Antibody Fv variants against the PH domain of beta spectrin

The target was the PH domain of human spectrin beta chain, non-erythrocytic 1, a protein of the membrane cytoskeleton. The site spanned several strands, their adjoining loops and one face of a helix, mixing charged and hydrophobic surface.

Target sequence: SAQMEGFLNRKHEWEAHNKKASSRSWHNVYCVINNQEMGFYKDAKTAASGIPYHSEVPVSLKEAVCEVALDYKKKKHVFKLRLNDGNEYLFQAKDDEEMNTWIQAISSAIS

Starting antibody Fv: VH: QVQLVQSGAEVKKPGSSVKVSCKASGGTFHFFRHSWVRQAPGQGLEWMGSIELERDKTNYAQKFQGRVTITADESTSTAYMELSSLRSEDTAVYYCARMFNMALGHWGQGTLVTVSS VL: DIQMTQSPSSVSASVGDRVTITCRASQGIGSRLNWYQQKPGKAPKLLIYAASLLTSGVPSRFSGSGSGTDFTLTISSLQPEDFATYYCQQYSYIITFGQGTKVEIK

Structure prediction before any mutation:
């Protein structure tokens, strides 16, 4: 079973080391952590069926950085995830408790 | 595994500067934020500043603004802290640490800097 | 800067005792507080992050609680290896540490 799953609002900030993402709007995505990977889906049903969000394959959490997004001031309860390939996402949880739970789950999967 | 190895102890005169190095191994150096913390003999921990090399951001504690410079060299995976205009009260052990969610998760062994005439 | 005030400054305790250390912030910091343990001659070790989340490998006898301005680190049954100095650290606005609480053998 998944180590953690649920909806988050996601914003794609960087797509490579020196390149901001071409589309940086916020989208509601169903996130699943399993076996050091994070998968993105439309909802719980598509996650159970393995049908990815916009054809996005699960991303590796190996060597990722996950931390509260102190520099992002436009929304509360935001954390960031920087992947080893240079992709960086912002995620918004509903409150600080949920945010910290996600940070803990992702951080556990990183190692 | 992450290891942070700091440069050796130094003895400095008042008015001079010191530059302490912190070489990281394991993991992707430039993705992580690194902090510098000092501890005077018998005293508590004092945060000096941090650097996030990936985004070219540094932050300094107000007390050290103007005297401390934190830099990094990606090619050698090494962070640096330089403290200028040294005084005797700057005698302390200086630590570097790699950050984990704004916590100091991995620490170097510390570098004793002694400032005496 | 946000001032972090720990109490007590020291506590004398025996193996098996329950030890409680408090940390108060000069203004609200949410849950943005970490706890560290430091033994003489060693670098600090992260115990708890985000007020209540245990770092991997930290024994379950350690727990953290609180939010806003008042935070507590609790050791439910003190062990010989727990005699050390403990620091809180906030990250709501830059980074500041508490002054430390020394846990000593009674």
């Amino acid at each position: 079973s998944a180590q953690m799953e649920g909806f988050l609002n996601r914003k794609h900030e960087w797509e490579a080391h020196n390149k901001k993402a071409s589309s940086r709007s916020w989208h509601n995505v169903y996130c699943v952590i399993n076996n050091q990977e994070m998968g993105f889906y439309k909802d719980a049903k598509t996650a159970a069926s393995g049908i990815p969000y916009h054809s996005e394959v699960p991303v590796s959490l190996k060597e990722a950085v996950c931390e509260v997004a102190l520099d992002y001031k436009k929304k509360k309860h935001v954390f960031k995830l920087r992947l080893n390939d240079g992709n960086e996402y912002l995620f918004q949880a509903k409150d600080d408790e949920e945010m910290n739970t996600w940070i803990q789950a992702i951080s556990s999967a990183i190692s | 595994q992450v290891q942070l190895v700091q440069s050796g102890a130094e003895v400095k005169k008042p008015g001079s500067s010191v530059k302490v190095s912190c070489k990281a191994s394991g993991g992707t150096f430039h993705f992580f934020r690194h902090s510098w913390v000092r501890q005077a003999p018998g005293q508590g921990l004092e945060w000096m500043g941090s650097i996030e090399l990936e985004r070219d951001k540094t932050n300094y504690a107000q007390k050290f603004q103007g005297r401390v410079t934190i830099t990094a060299d990606e090619s050698t995976s090494t962070a640096y802290m330089e403290l200028s205009s040294l005084r005797s009260e700057d005698t302390a052990v200086y630590y570097c640490a790699r950050m984990f969610n704004m916590a100091l998760g991995h620490w170097g062994q510390g570098t004793l800097v002694t400032v005496s005439s | 800067d946000i001032q972090m005030t720990q109490s007590p400054s020291s506590v004398s305790a025996s193996v098996g005792d329950r030890v409680t250390i408090t940390c108060r912030a000069s203004q609200g910091i949410g849950s943005r507080l970490n706890w560290y343990q430091q033994k003489p001659g060693k670098a600090p070790k992260l115990l708890i992050y985000a007020a209540s989340l245990l770092t991997s490998g930290v024994p379950s006898r350690f727990s953290g609680s609180g939010s806003g301005t008042d935070f507590t680190l609790t050791i439910s049954s003190l062990q010989p290896e727990d005699f050390a100095t403990y620091y809180c650290q906030q990250y709501s606005y830059i980074i500041t540490f508490g002054q430390g609480t020394k846990v000593e053998i009674k």

Every structure and outcome here reflects how a predictive model saw the interface, and none was measured in a laboratory. Numbering is sequential along each chain and follows no antibody scheme. Binder residues are marked heavy or light, and all others belong to the target. Each round mutated the incumbent, the best design up to that point.

In round 1, heavy R55->L in CDR-H2 was computed to be strongly unfavorable. The arginine had rested against W14 and formed a salt bridge with E88, despite the like charge of nearby R82. Leucine is shorter and cannot pair with an acid, a plausible cost, although the variant could not be placed reliably on the target.

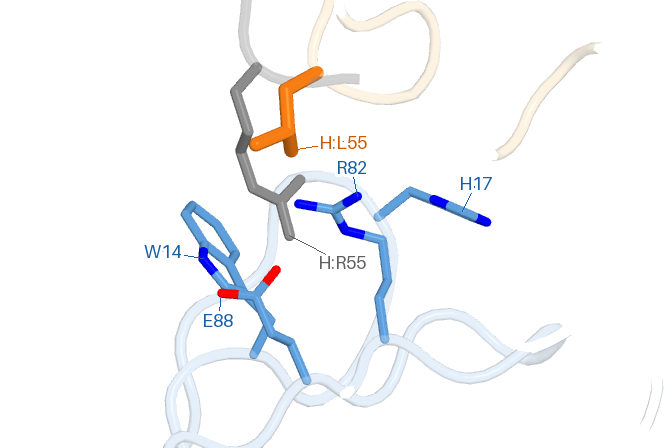
Heavy R55->L near W14, R82 and E88, with the old side chain gray, the new one orange and target residues blue. Here and below, any dashes link polar atoms that lie close in one sampled model; the description keeps to bonds found in a majority of the models.

Round 2 made the neighboring mutation heavy E54->L, also computed to be highly unfavorable. The glutamate had hydrogen-bonded to H17 and lain against both H17 and R82. No dependable pose emerged, so a mismatch between leucine and this polar patch remained an inference.

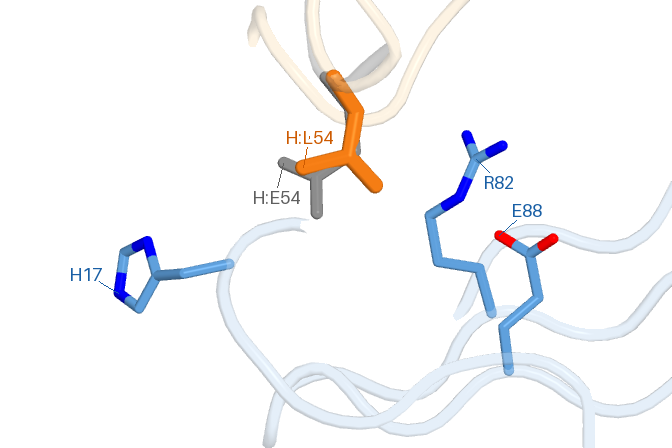
Heavy E54->L beside H17, R82 and E88.

Heavy F31->L, in CDR-H1, was computed to be strongly favorable in round 3 and was carried forward. Phenylalanine had touched R82 and N84. Leucine gave up N84 but kept both the packing and the backbone hydrogen bond to R82. The contacts alone did not explain the gain, though an aliphatic side chain may have fitted more easily than a rigid ring.

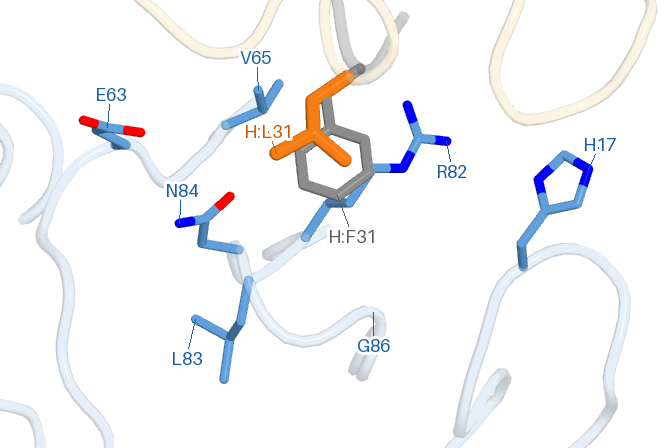
Heavy F31->L among V65, R82, L83 and N84.

Round 4 combined heavy F32->Y, heavy N101->Y and light R32->K, and the set was computed to be very unfavorable. In the incumbent, heavy F32 had contacted V65 and light R32 had contacted L70, while heavy N101 in CDR-H3 lay against E67 and I103 and hydrogen-bonded to the V68 backbone. The variant's placement was uncertain, and no single mutation could be blamed.

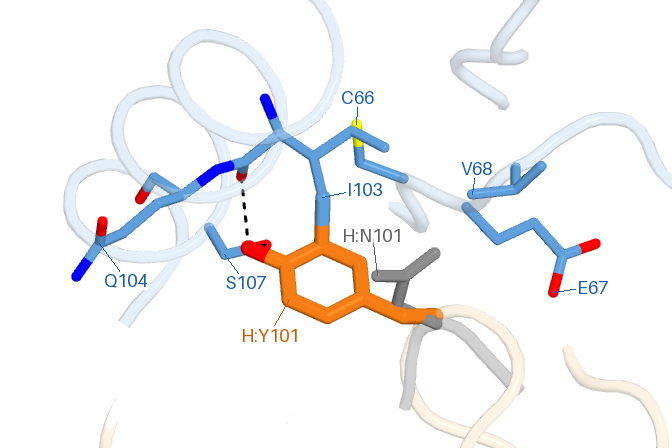
Heavy N101->Y with E67, V68 and I103.

Heavy E52->W, heavy D56->Q and light L53->H, made together in round 5, were computed to be unfavorable by a wide margin. Heavy E52 had formed salt bridges with K80 and R82, heavy D56 had hydrogen-bonded to N18, and light L53 had leaned on N100 and Q104. Removing an acid from beside two basic residues may have hurt, but there was no trustworthy pose to examine.

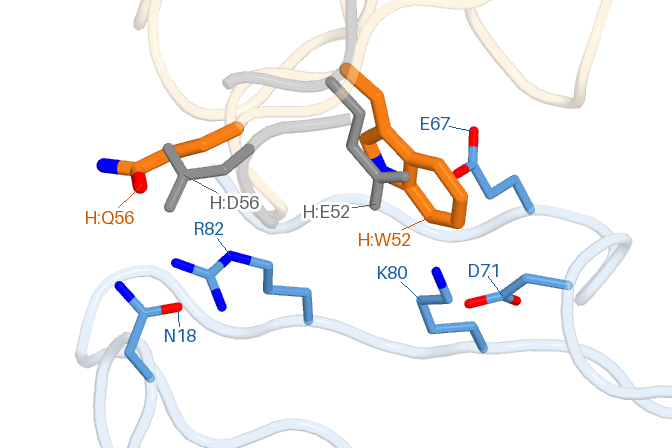
Heavy E52->W and heavy D56->Q near N18, K80 and R82.

In round 6, light L53->S in CDR-L2 was computed to be unfavorable. Serine replaced leucine's packing against the helix at N100 and Q104 with a hydrogen bond to Q104, and heavy T28 lost its bond to N84. The small polar group apparently did not make up for the surface that leucine had covered.

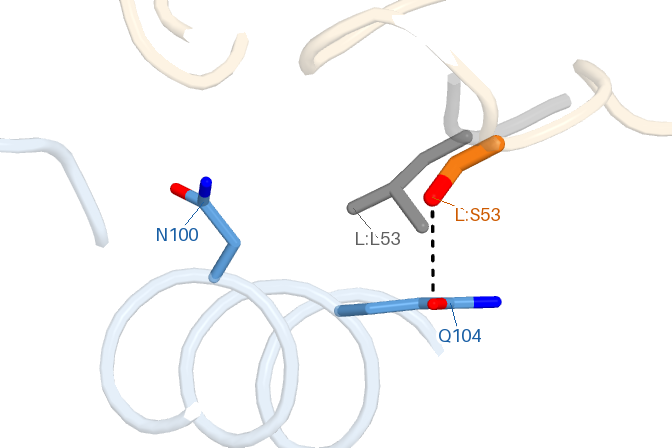
Light L53->S beside N100 and Q104.

Round 7 introduced heavy E52->F, heavy E54->L and heavy K57->V, a combination computed to be strongly unfavorable. Heavy F52 and heavy L54 both touched R82, but the salt bridges to K80 and R82 and the hydrogen bonds to H17 were gone. Heavy V57 made no lasting contact where lysine had paired with D71, and packing against L70, I103 and Q104 was reduced elsewhere. Hydrophobic contact seemed a poor substitute for charge pairing in CDR-H2.

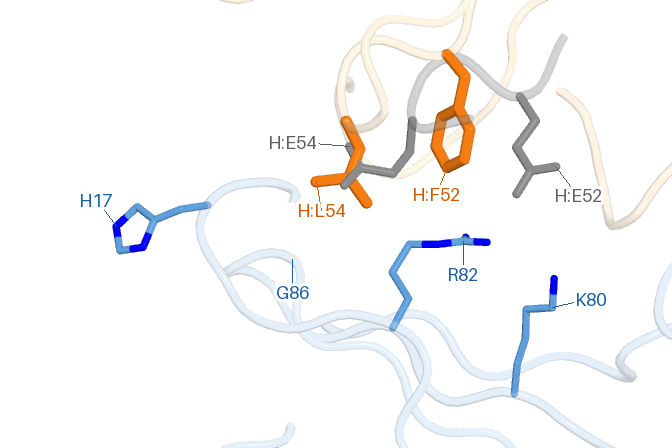
Heavy E54->L and heavy E52->F with H17, K80, R82 and G86.

Round 8 brought heavy L31->M, heavy E54->F and light R32->Y, which together were computed to be favorable and gave the new incumbent. Methionine kept the R82 contacts and also reached V65. Phenylalanine lay against H17 and R82, retaining the backbone hydrogen bond to H17 but not the side-chain one, and the CDR-L1 tyrosine touched V68 as well as L70. The added packing may have outweighed the loss of the links from heavy T28 to N84 and from heavy E52 to K80.

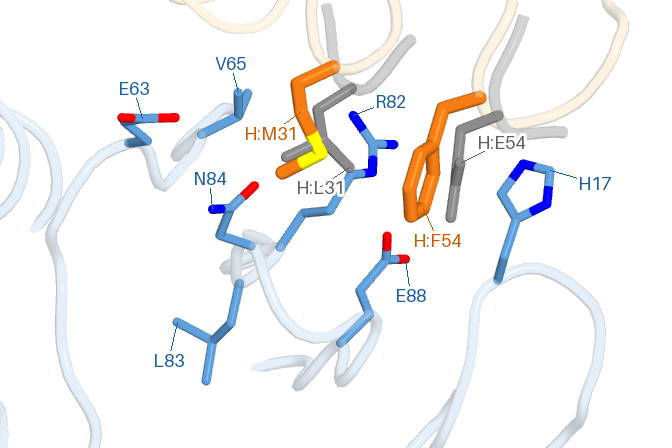
Heavy L31->M and heavy E54->F among H17, V65, R82 and L83.

The reversion heavy F54->E in round 9 was computed to be favorable and was kept, along with heavy M31 and light Y32. Glutamate now touched only R82, but the salt bridge from heavy E52 to K80 returned. The previous gain therefore appeared to come from heavy M31, light Y32 or both, in spite of the phenylalanine.

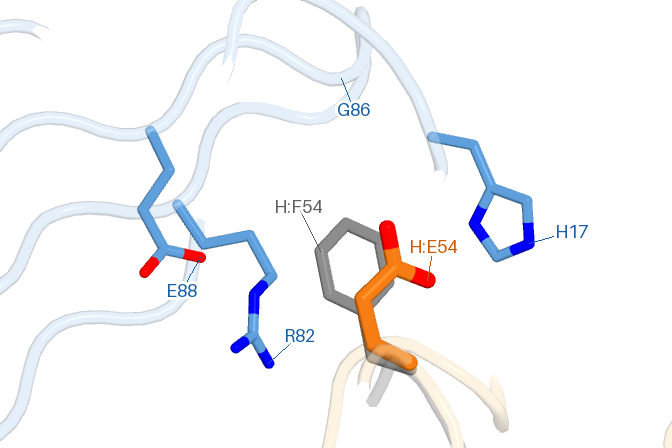
Heavy F54->E near H17, R82 and E88.

Light Y32->W was computed to be highly unfavorable in round 10. Tyrosine had rested on L70, whereas tryptophan met V68, N100 and I103. Although new contacts appeared elsewhere, heavy M31 lost V65 and heavy M102 lost L70, suggesting that the larger ring shifted the seating of the whole Fv.

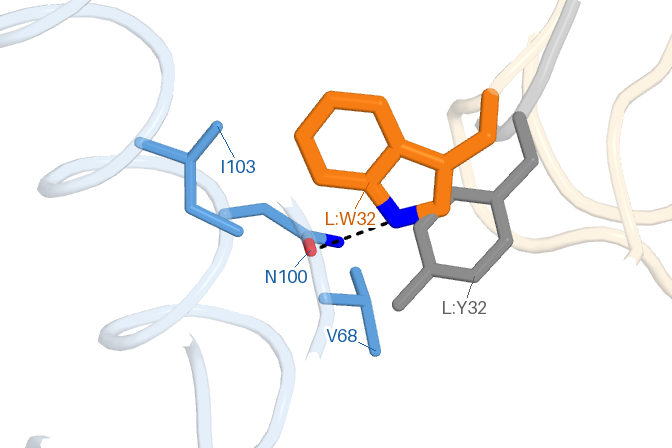
Light Y32->W with V68, N100 and I103, the old binder superimposed on the new pose.

In round 11, heavy R55->H was computed to be unfavorable. Histidine stayed against W14 and hydrogen-bonded to R82 and E88, but the salt bridge was lost. A mostly neutral ring was probably a weaker partner for E88 than arginine.

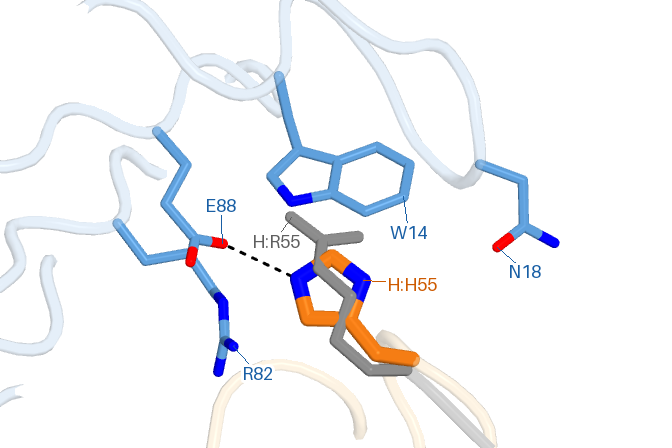
Heavy R55->H beside W14, R82 and E88.

Round 12 made heavy F100->N in CDR-H3, which was computed to be very unfavorable. Phenylalanine had lain against S107 on the helix, while asparagine only grazed C66. Heavy E54 gained contact with H17, but this apparently did not offset the loss of a broad nonpolar face.

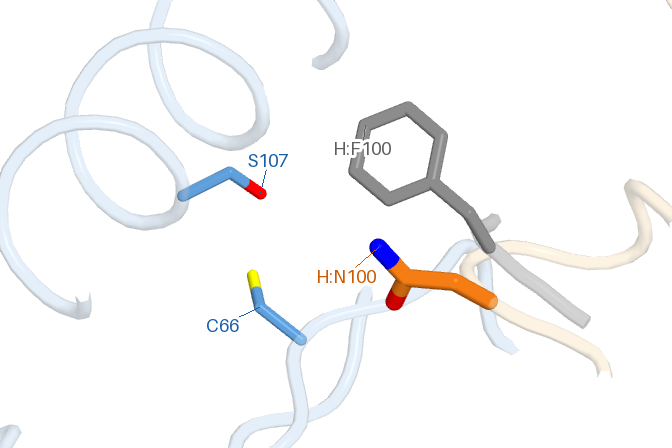
Heavy F100->N near C66 and S107.

Light L53->Q, in round 13, was computed to be unfavorable. Glutamine merely brushed Q104, where leucine had covered both N100 and Q104. Taken with the serine variant, this suggested that nonpolar packing suited this part of the helix even though its residues were polar.

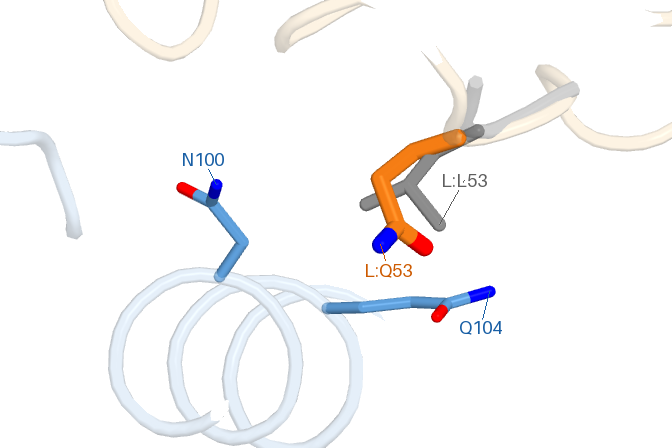
Light L53->Q with N100 and Q104.

Round 14 joined heavy T28->R, heavy R55->Y and light Y32->W, and the result was computed to be strongly unfavorable. The original residues had supplied, respectively, a hydrogen bond to E63, the contacts with W14 and E88, and packing against L70. The prediction settled on no reliable arrangement. Since the tryptophan had been costly alone, little could be concluded about heavy T28.

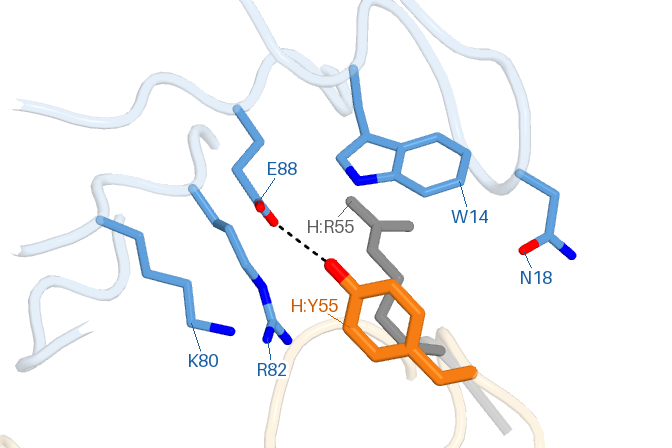
Heavy R55->Y among W14, K80, R82 and E88.

On its own in round 15, heavy R55->Y was computed to be highly unfavorable. Tyrosine hydrogen-bonded to K80, R82 and E88 and lay against R82, but it left W14 and offered no salt bridge, while heavy M31 lost contact with L83. The new hydrogen bonds did not seem to replace what arginine had provided.

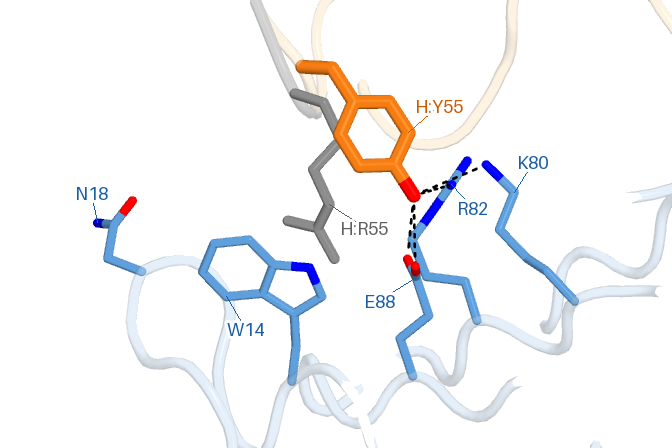
Heavy R55->Y beside W14, N18, K80, R82 and E88.

In round 16, heavy R55->K was computed to be unfavorable by a large margin. Lysine kept the salt bridge to E88 and remained near the like charge of R82, but no longer touched W14. Charge alone thus appeared insufficient. Histidine, the only replacement seen to retain W14, had cost the least, which pointed to the value of arginine's flat guanidinium group beside the indole.

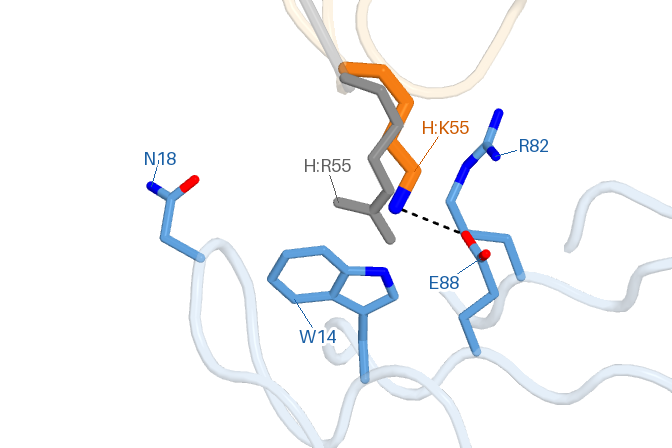
Heavy R55->K near W14, R82 and E88.

Round 17 repeated heavy E54->L on the current incumbent, where it was computed to be unfavorable. Leucine touched H17 as well as R82, and heavy R55 gained a hydrogen bond to the H17 backbone. However, heavy T28 lost its bond to E63 and heavy E52 its salt bridge to K80. That bridge had also been absent with phenylalanine here, so glutamate may have helped to position the loop.

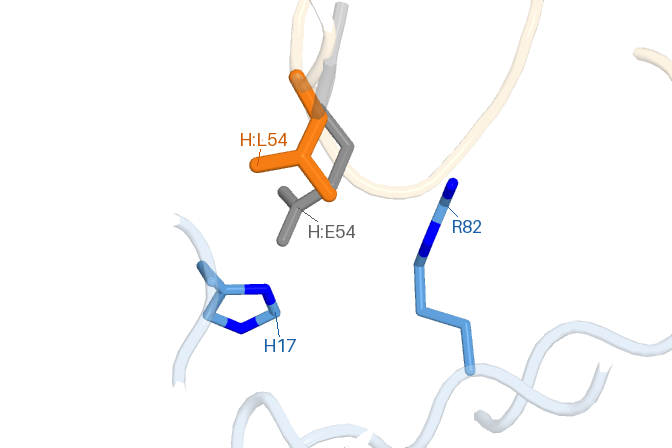
Heavy E54->L with H17 and R82.

Heavy M102->L, in CDR-H3, was computed to be unfavorable in round 18. The side chain moved from L70 to V68, while light Y91 moved the opposite way. Heavy N101 lost I103, although heavy T28 and light Y93 gained hydrogen bonds to N84 and K73, respectively. Branched leucine may have fitted the space shared with the light chain less well than flexible methionine.

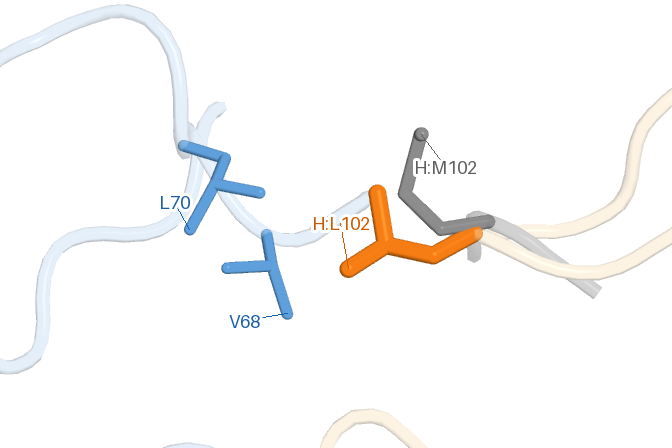
Heavy M102->L beside V68 and L70.

The best design overall was the incumbent from round 9. It differed from the start only by heavy F31->M and light R32->Y, and was computed to be far more favorable, with a confidently predicted interface.

Final sequence: VH: QVQLVQSGAEVKKPGSSVKVSCKASGGTFHMFRHSWVRQAPGQGLEWMGSIELERDKTNYAQKFQGRVTITADESTSTAYMELSSLRSEDTAVYYCARMFNMALGHWGQGTLVTVSS VL: DIQMTQSPSSVSASVGDRVTITCRASQGIGSYLNWYQQKPGKAPKLLIYAASLLTSGVPSRFSGSGSGTDFTLTISSLQPEDFATYYCQQYSYIITFGQGTKVEIK

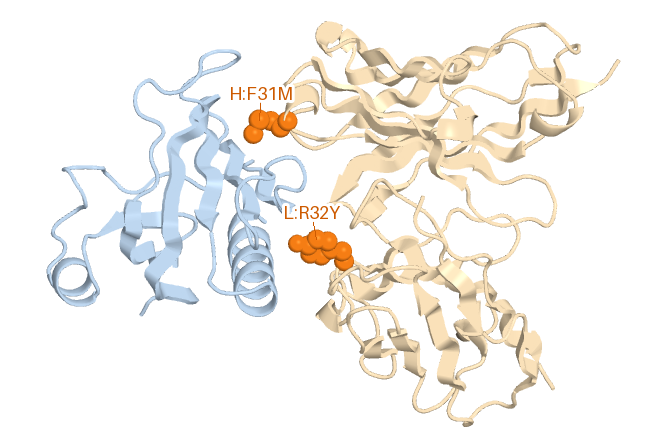
The whole final complex, with the target pale blue, the binder pale orange and the side chains that differ from the start as orange spheres.

Against this target, the predictions favored a charged CDR-H2: heavy E52 paired with K80 and R82, heavy E54 beside R82, heavy K57 paired with D71, and especially heavy R55, engaging both W14 and E88. Elsewhere they favored well-sized packing groups, namely an aliphatic residue at heavy 31 against R82, phenylalanine at heavy 100 and leucine at light 53 on the helix, and methionine at heavy 102 with tyrosine at light 32 on L70. Heavy T28, heavy R33 and heavy N101 added polar links to E63, E67 and the V68 backbone, although they, like heavy E52 and heavy K57, were never varied alone. The predictions disfavored hydrophobic replacements for the CDR-H2 charges, polar replacements at heavy 100 and light 53, tryptophan at light 32, and every tested substitute for heavy R55, even lysine.